Designing a minibinder for a Bacteroidia nucleotidyl transferase domain

The target is a polymerase nucleotidyl transferase domain-containing protein from Bacteroidia.

Target sequence: MDKSEILQAIKTTAKQIMPSGTRVILFGSQARGDAREDSDWDILILLNKEKLDNSDHDNYSYPLFELGWNINAQIHPMLYTTKDWLKRKFSILYKNVEQEGIELC

Starting binder: NKKSKETKKKLKKAAKSVFKNIIKIILPDIDDDDKDKIYDAFENILDNLDEEALKILLRILTMIYPELIQ

Every structure and outcome here is a computational prediction, and none has been tested experimentally.

1. Q: How would binding shift if the starting binder, our baseline, took on V18S in helix 1 and K55R and P66M in helix 3?
A: It is predicted to weaken. Neither the baseline nor the mutant has a reliable placement on the target, so contacts cannot explain the difference. The baseline stands.

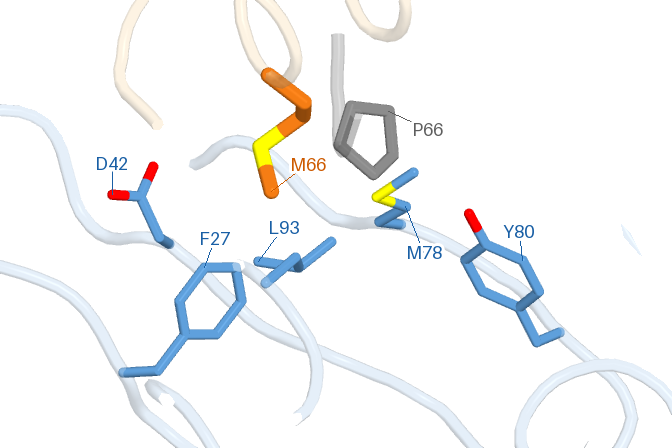
Binder P66M near target M78, Y80 and L93, with the old side chain gray, the new one orange and target residues blue. Only one of the repeated predictions is pictured each time, with dashes for its possible hydrogen bonds; the discussion ignores those that don't recur across predictions.

2. Q: What is the impact of R59L, in helix 3, on binding strength?
A: Predicted strength decreases. A positive side chain becomes hydrophobic, but with the docking still uncertain we cannot identify a lost partner. R59 stays.

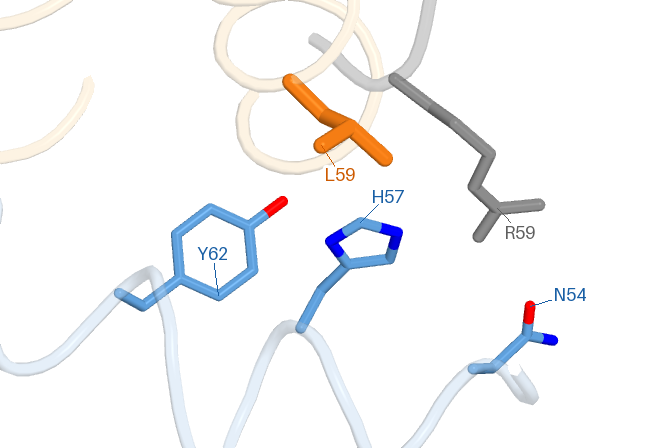
Binder R59L with target N54, H57 and Y62.

3. Q: Suppose we introduce K55D. What happens to binding?
A: Modelled binding decreases. This reverses a charge on helix 3, again without a trustworthy complex to interpret. We keep the starting sequence.

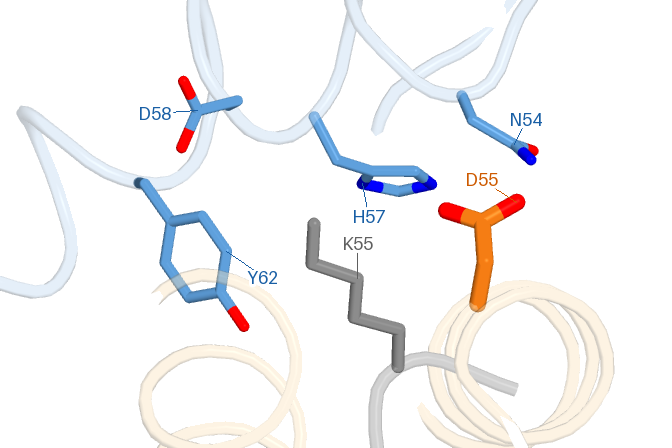
Binder K55D with target N54, H57, D58 and Y62.

4. Q: N21K in helix 1 and M63I in helix 3 would together impair recognition of the target. True?
A: No, predicted recognition improves, and a defined complex emerges. Binder K21 forms salt bridges with target D40 and D42, and both hydrogen-bonds to and rests against target H76. Binder I63 touches target H57. A positive amine suits those aspartates, though we cannot divide the credit between the substitutions. Both enter the baseline.

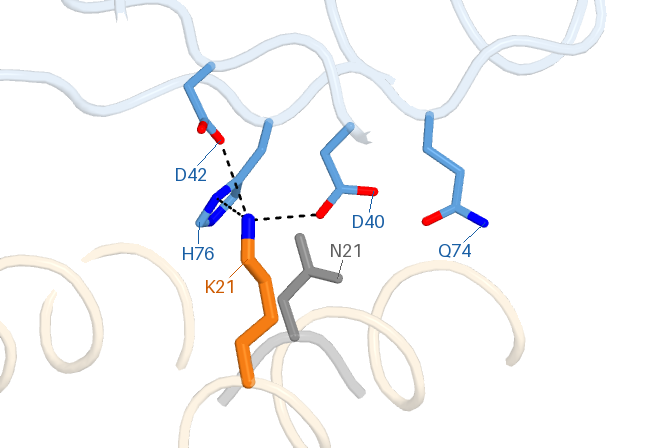
Binder N21K with target D40, D42, Q74 and H76.

5. Q: How would you characterise the effect of S17R, in helix 1, on the bound state?
A: The modelled bound state is greatly stabilised. Serine hydrogen-bonded to target Q74. Arginine lies against Q74 and reaches the target's acidic loop, making a salt bridge with D40 and a hydrogen bond to the D38 backbone. Its length and charge probably explain the gain, which comes even as binder Y65 loses touch with target M78. R17 is carried forward.

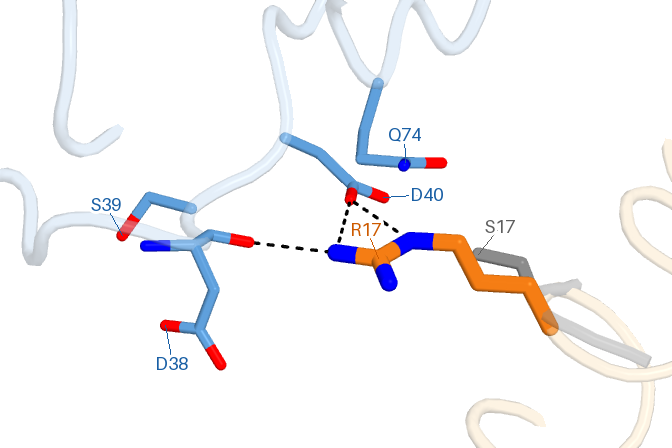
Binder S17R with target D38, S39, D40 and Q74.

6. Q: How would binding shift with Y65R, in helix 3?
A: It is predicted to weaken sharply. Tyrosine packed against target H76. Arginine keeps that contact, hydrogen-bonds to H76 and pairs with target D40 and D42, but the binder shifts position. Despite new contacts elsewhere, binder K21 loses its hydrogen bond to H76, and binder R59 its salt bridge with target D58. Perhaps the arginine competes for partners K21 already serves. Y65 stays.

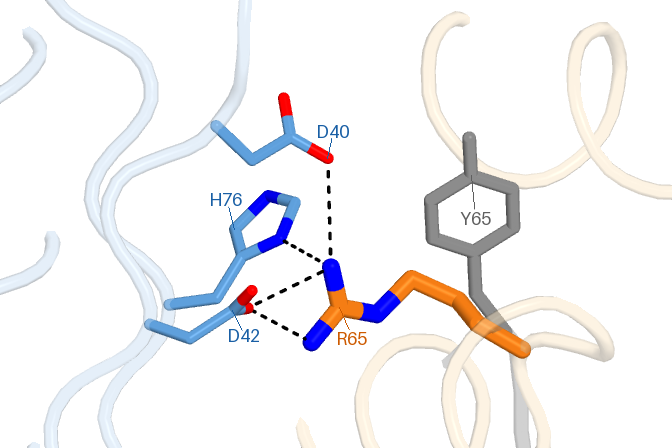
Binder Y65R with target D40, D42 and H76, the old binder overlaid on the new pose.

7. Q: What does P66V, in helix 3, do to binding strength?
A: Computed strength decreases. Valine sits against target M78 and Y80, as proline did. Binder T62 gains contacts with target H76 and M78, but the binder's A14 leaves target F65, its K21 loses the hydrogen bond to H76, and its R59 parts from target D58. Proline's rigid ring may help position the neighbouring interface. We retain it.

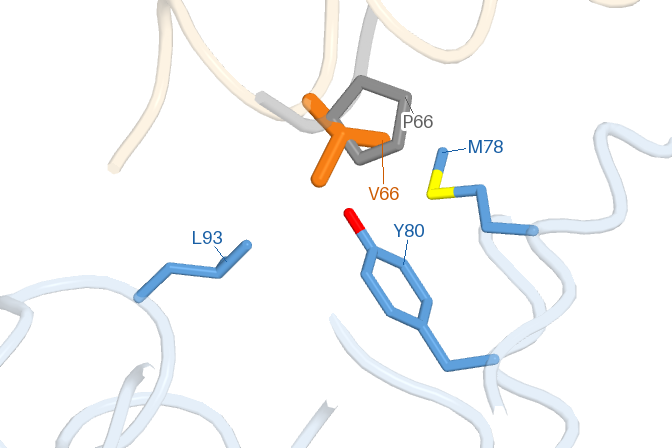
Binder P66V with target M78, Y80 and L93.

8. Q: Suppose we combine K10R in helix 1 with L58M in helix 3. What happens?
A: Predicted binding drops steeply. In the baseline, binder K10 lies against target W69 and binder L58 against target F65. Both substitutions look conservative, yet the mutant no longer docks convincingly. This pair cannot tell us which is responsible, and neither is kept.

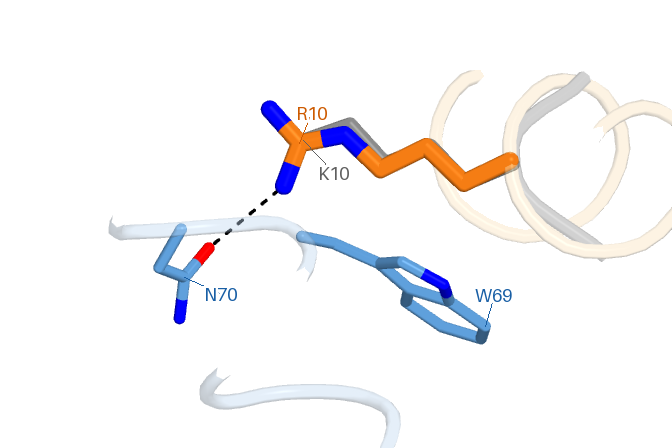
Binder K10R with target W69 and N70.

9. Q: A14S, in helix 1, would impair recognition of the target. True?
A: No, recognition is predicted to improve. Serine preserves alanine's contact with target F65 and adds a hydrogen bond to target W69. A small hydroxyl seems to suit this spot, supplying a polar partner with little extra bulk. Binder R17 also gains packing with target H76 and binder K21 with target D40, while binder Y65 leaves H76. S14 joins the baseline.

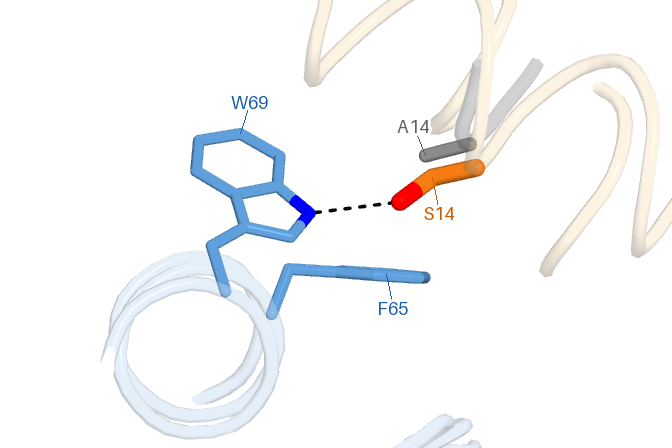
Binder A14S with target F65 and W69.

10. Q: How do R17S and K55R together affect the bound state?
A: It is destabilised in the prediction. Binder S17 hydrogen-bonds to target Q74 and H76 but gives up arginine's links to target D38 and D40. Binder R55 adds a hydrogen bond to target Y62, which lysine only leaned on. The binder's K21 hydrogen bond and R59 salt bridge also disappear. Given mutant 5, losing R17 is the likelier cause. The baseline holds.

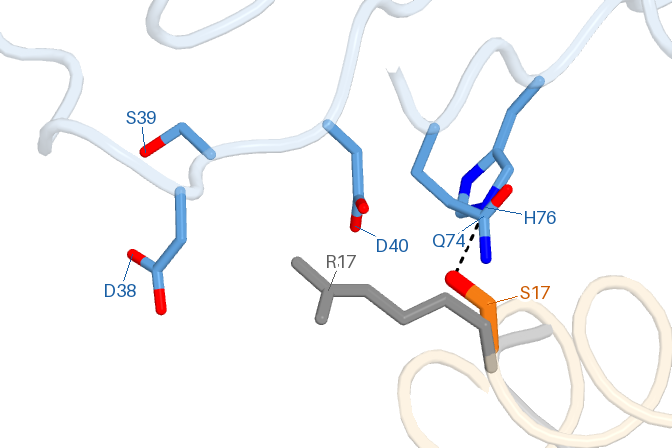
Binder R17S with target D38, S39, D40, Q74 and H76.

11. Q: How would binding shift if helix 1 took on K10A, S14R and K21I?
A: It would be expected to weaken greatly, and no credible docking remains. Alanine shortens the side chain that lay on target W69, arginine brings bulk where serine fitted beside target F65 and W69, and isoleucine cannot pair with target D40 or D42. Any of these could contribute. All are discarded.

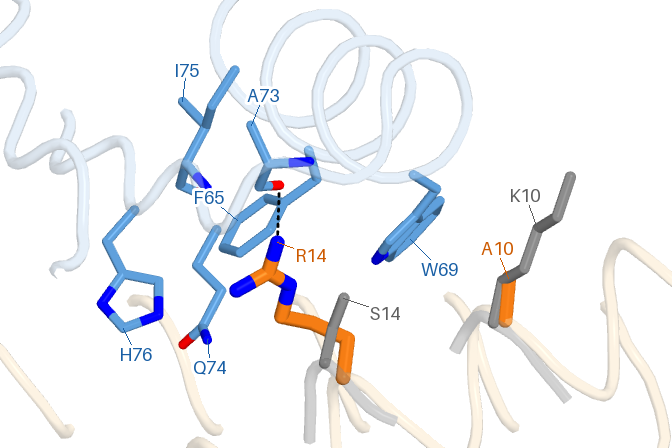
Binder S14R and K10A with target F65, W69, Q74 and H76.

12. Q: What is the impact of Y65I and E67M, both in helix 3?
A: Predicted binding strength falls a long way. Binder Y65 packed against target M78, which isoleucine only grazes. Binder E67 hydrogen-bonded to target Y80 and formed a salt bridge with target R88, whereas methionine merely brushes R88. Lost aromatic surface and lost polar pairing may both matter. The baseline is unchanged.

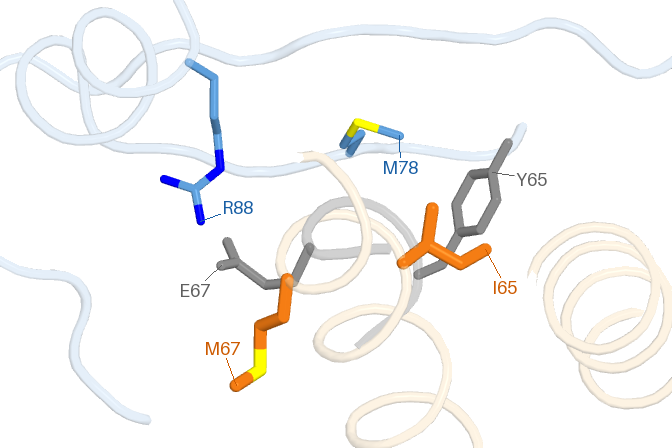
Binder E67M and Y65I with target M78 and R88, the old binder overlaid on the new pose.

13. Q: Suppose helix 3 receives K55R, L58F and E67Y. What happens to binding?
A: Modelled binding decreases markedly. Binder R55 hydrogen-bonds to target Y62, and binder F58 extends leucine's contact with target F65 to H57 and Y62. Binder Y67 packs on target Y80 and hydrogen-bonds to D84, but abandons R88. Meanwhile binder S14, R17 and K21 each lose some packing, so the added bulk may help helix 3 make contacts at helix 1's expense. None is kept.

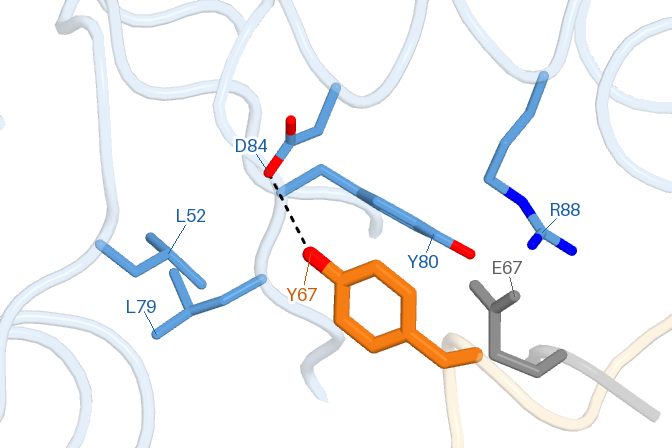
Binder E67Y with target Y80, D84 and R88.

14. Q: K10R, R17I and L58H together would impair recognition of the target. True?
A: True, predicted recognition is badly impaired. Binder R10 stays on target W69 and adds a hydrogen bond to N70, and binder H58 still meets target F65. Binder I17 keeps only target Q74, losing the acidic loop and H76, while binder S14 loses its hydrogen bond to W69. Removing R17's charge is a plausible cause, though it is not isolated here. We keep the baseline.

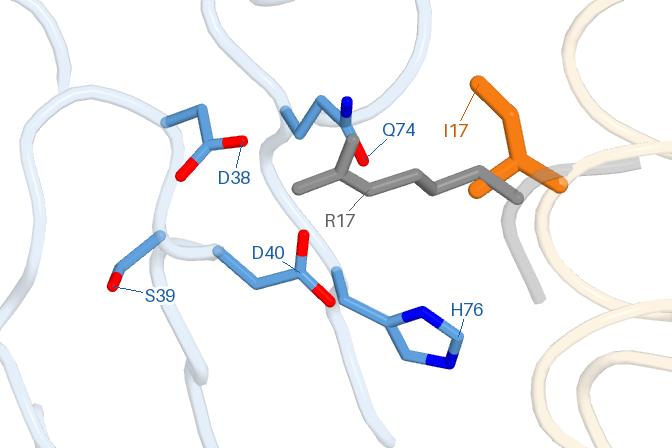
Binder R17I with target D38, S39, D40, Q74 and H76.

15. Q: How would you characterise the effect of L58M alone on the bound state?
A: The computed bound state is strongly destabilised. Methionine touches target F65 just as leucine did, but binder S14 loses F65, and binder K21 loses its packing with target D40 and its salt bridge with D42. Leucine's compact, branched shape may help seat helix 1. This substitution could also account for much of mutant 8's decline. L58 stays.

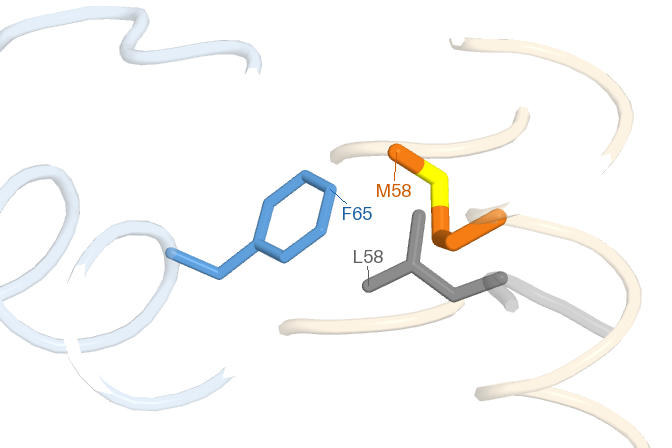
Binder L58M with target F65.

16. Q: How would binding shift with I30A in a loop, plus R59K and E67Q in helix 3?
A: It is predicted to strengthen. Binder position 30 makes no lasting target contact either way. Binder K59 keeps arginine's contact with target H57 and salt bridge with D58, and adds hydrogen bonds to the side chain and backbone of N54. Binder Q67 hydrogen-bonds to target R88, giving up glutamate's salt bridge and its bond to Y80. Packing also rearranges: binder V18 gains target F65 and binder L58 gains Y62, while binder I63 leaves H57. The N54 bonds may help, but no substitution is tested alone. All three enter the baseline.

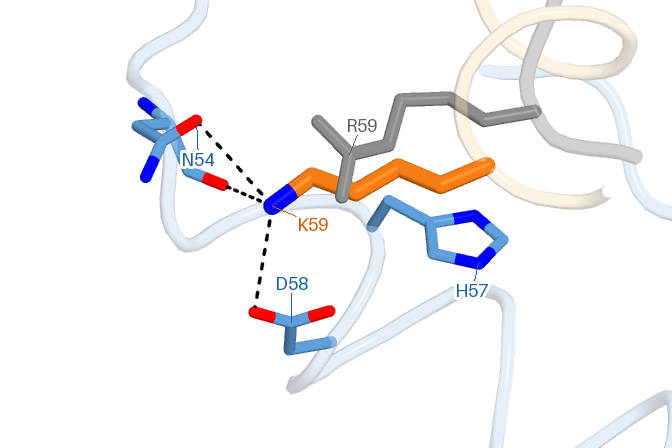
Binder R59K with target N54, H57 and D58.

17. Q: What does K2N, at the start of helix 1, do to binding strength?
A: Predicted strength is essentially unaffected. Neither side chain engages the target steadily, which fits the result. A hydrogen bond appears between the binder's I69 backbone and target R88 without evident benefit. K2 remains.

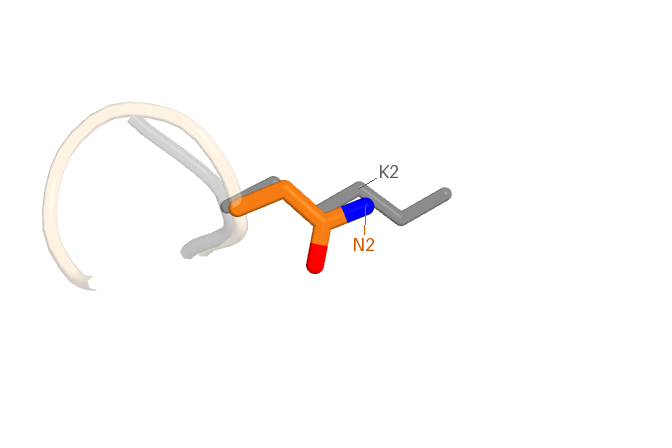
Binder K2N, with no target residue close enough to draw.

18. Q: Suppose we introduce L11I, K21D and L58F. What happens to binding?
A: Modelled binding decreases. Binder I11 keeps target W69 but loses leucine's contact with Y62, while binder F58 adds W69 to its contacts with Y62 and F65. Binder D21 loses lysine's hold on target D40, D42 and H76, and binder R17 lets go of target D38 and Q74. Repulsion between aspartates is a reasonable suspect, though the other substitutions may contribute. The baseline stands.

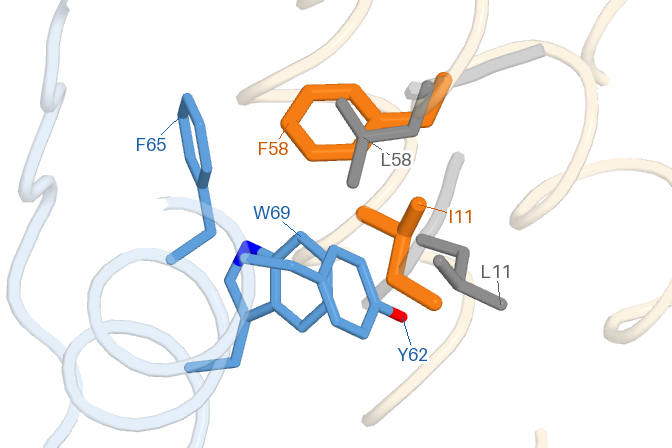
Binder L58F and L11I with target Y62, F65 and W69.

The best design is mutant 16, carrying A14S, S17R, N21K, I30A, R59K, M63I and E67Q. It is predicted to bind far better than the start, with a confidently modelled interface.

Final binder: NKKSKETKKKLKKSAKRVFKKIIKIILPDADDDDKDKIYDAFENILDNLDEEALKILLKILTIIYPQLIQ

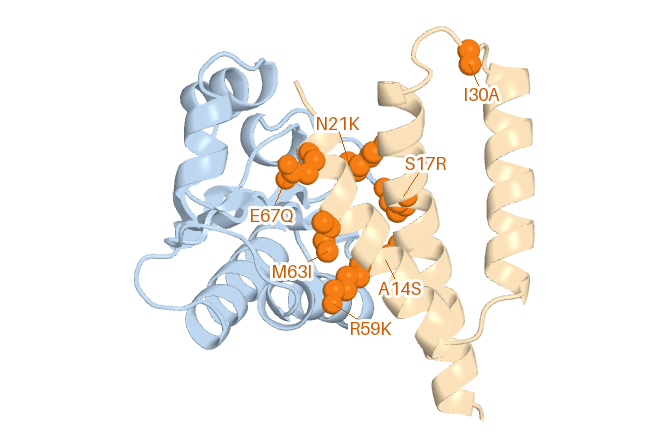
The final complex, with the target pale blue, the binder pale orange and side chains that differ from the start as orange spheres.

So what does this target want? The predictions favor long, positive side chains at binder positions 17 and 21, facing the target's acidic D38, D40 and D42 region. Beside target Y62, F65 and W69, they favor a small serine at binder position 14 and leucine at 58, supported by packing from binder K10, L11, V18, K55 and T62.

Further along helix 3, binder K59 supplies a positive charge for target D58 and hydrogen bonds for N54. Binder Y65, P66 and the adjoining I69 give aromatic and hydrophobic cover to the target's H76, M78, Y80 and L93 patch. Binder position 67 seems to suit a polar partner for target R88, and it need not be charged.

The predictions argue against removing the positive charge at binder positions 17 or 21, putting arginine at 65, or exchanging P66 for valine or L58 for methionine. Be wary of rings at 58 too, although they appear only in combinations. Above all, added local contacts can accompany weaker predicted binding when the rest of the interface loosens.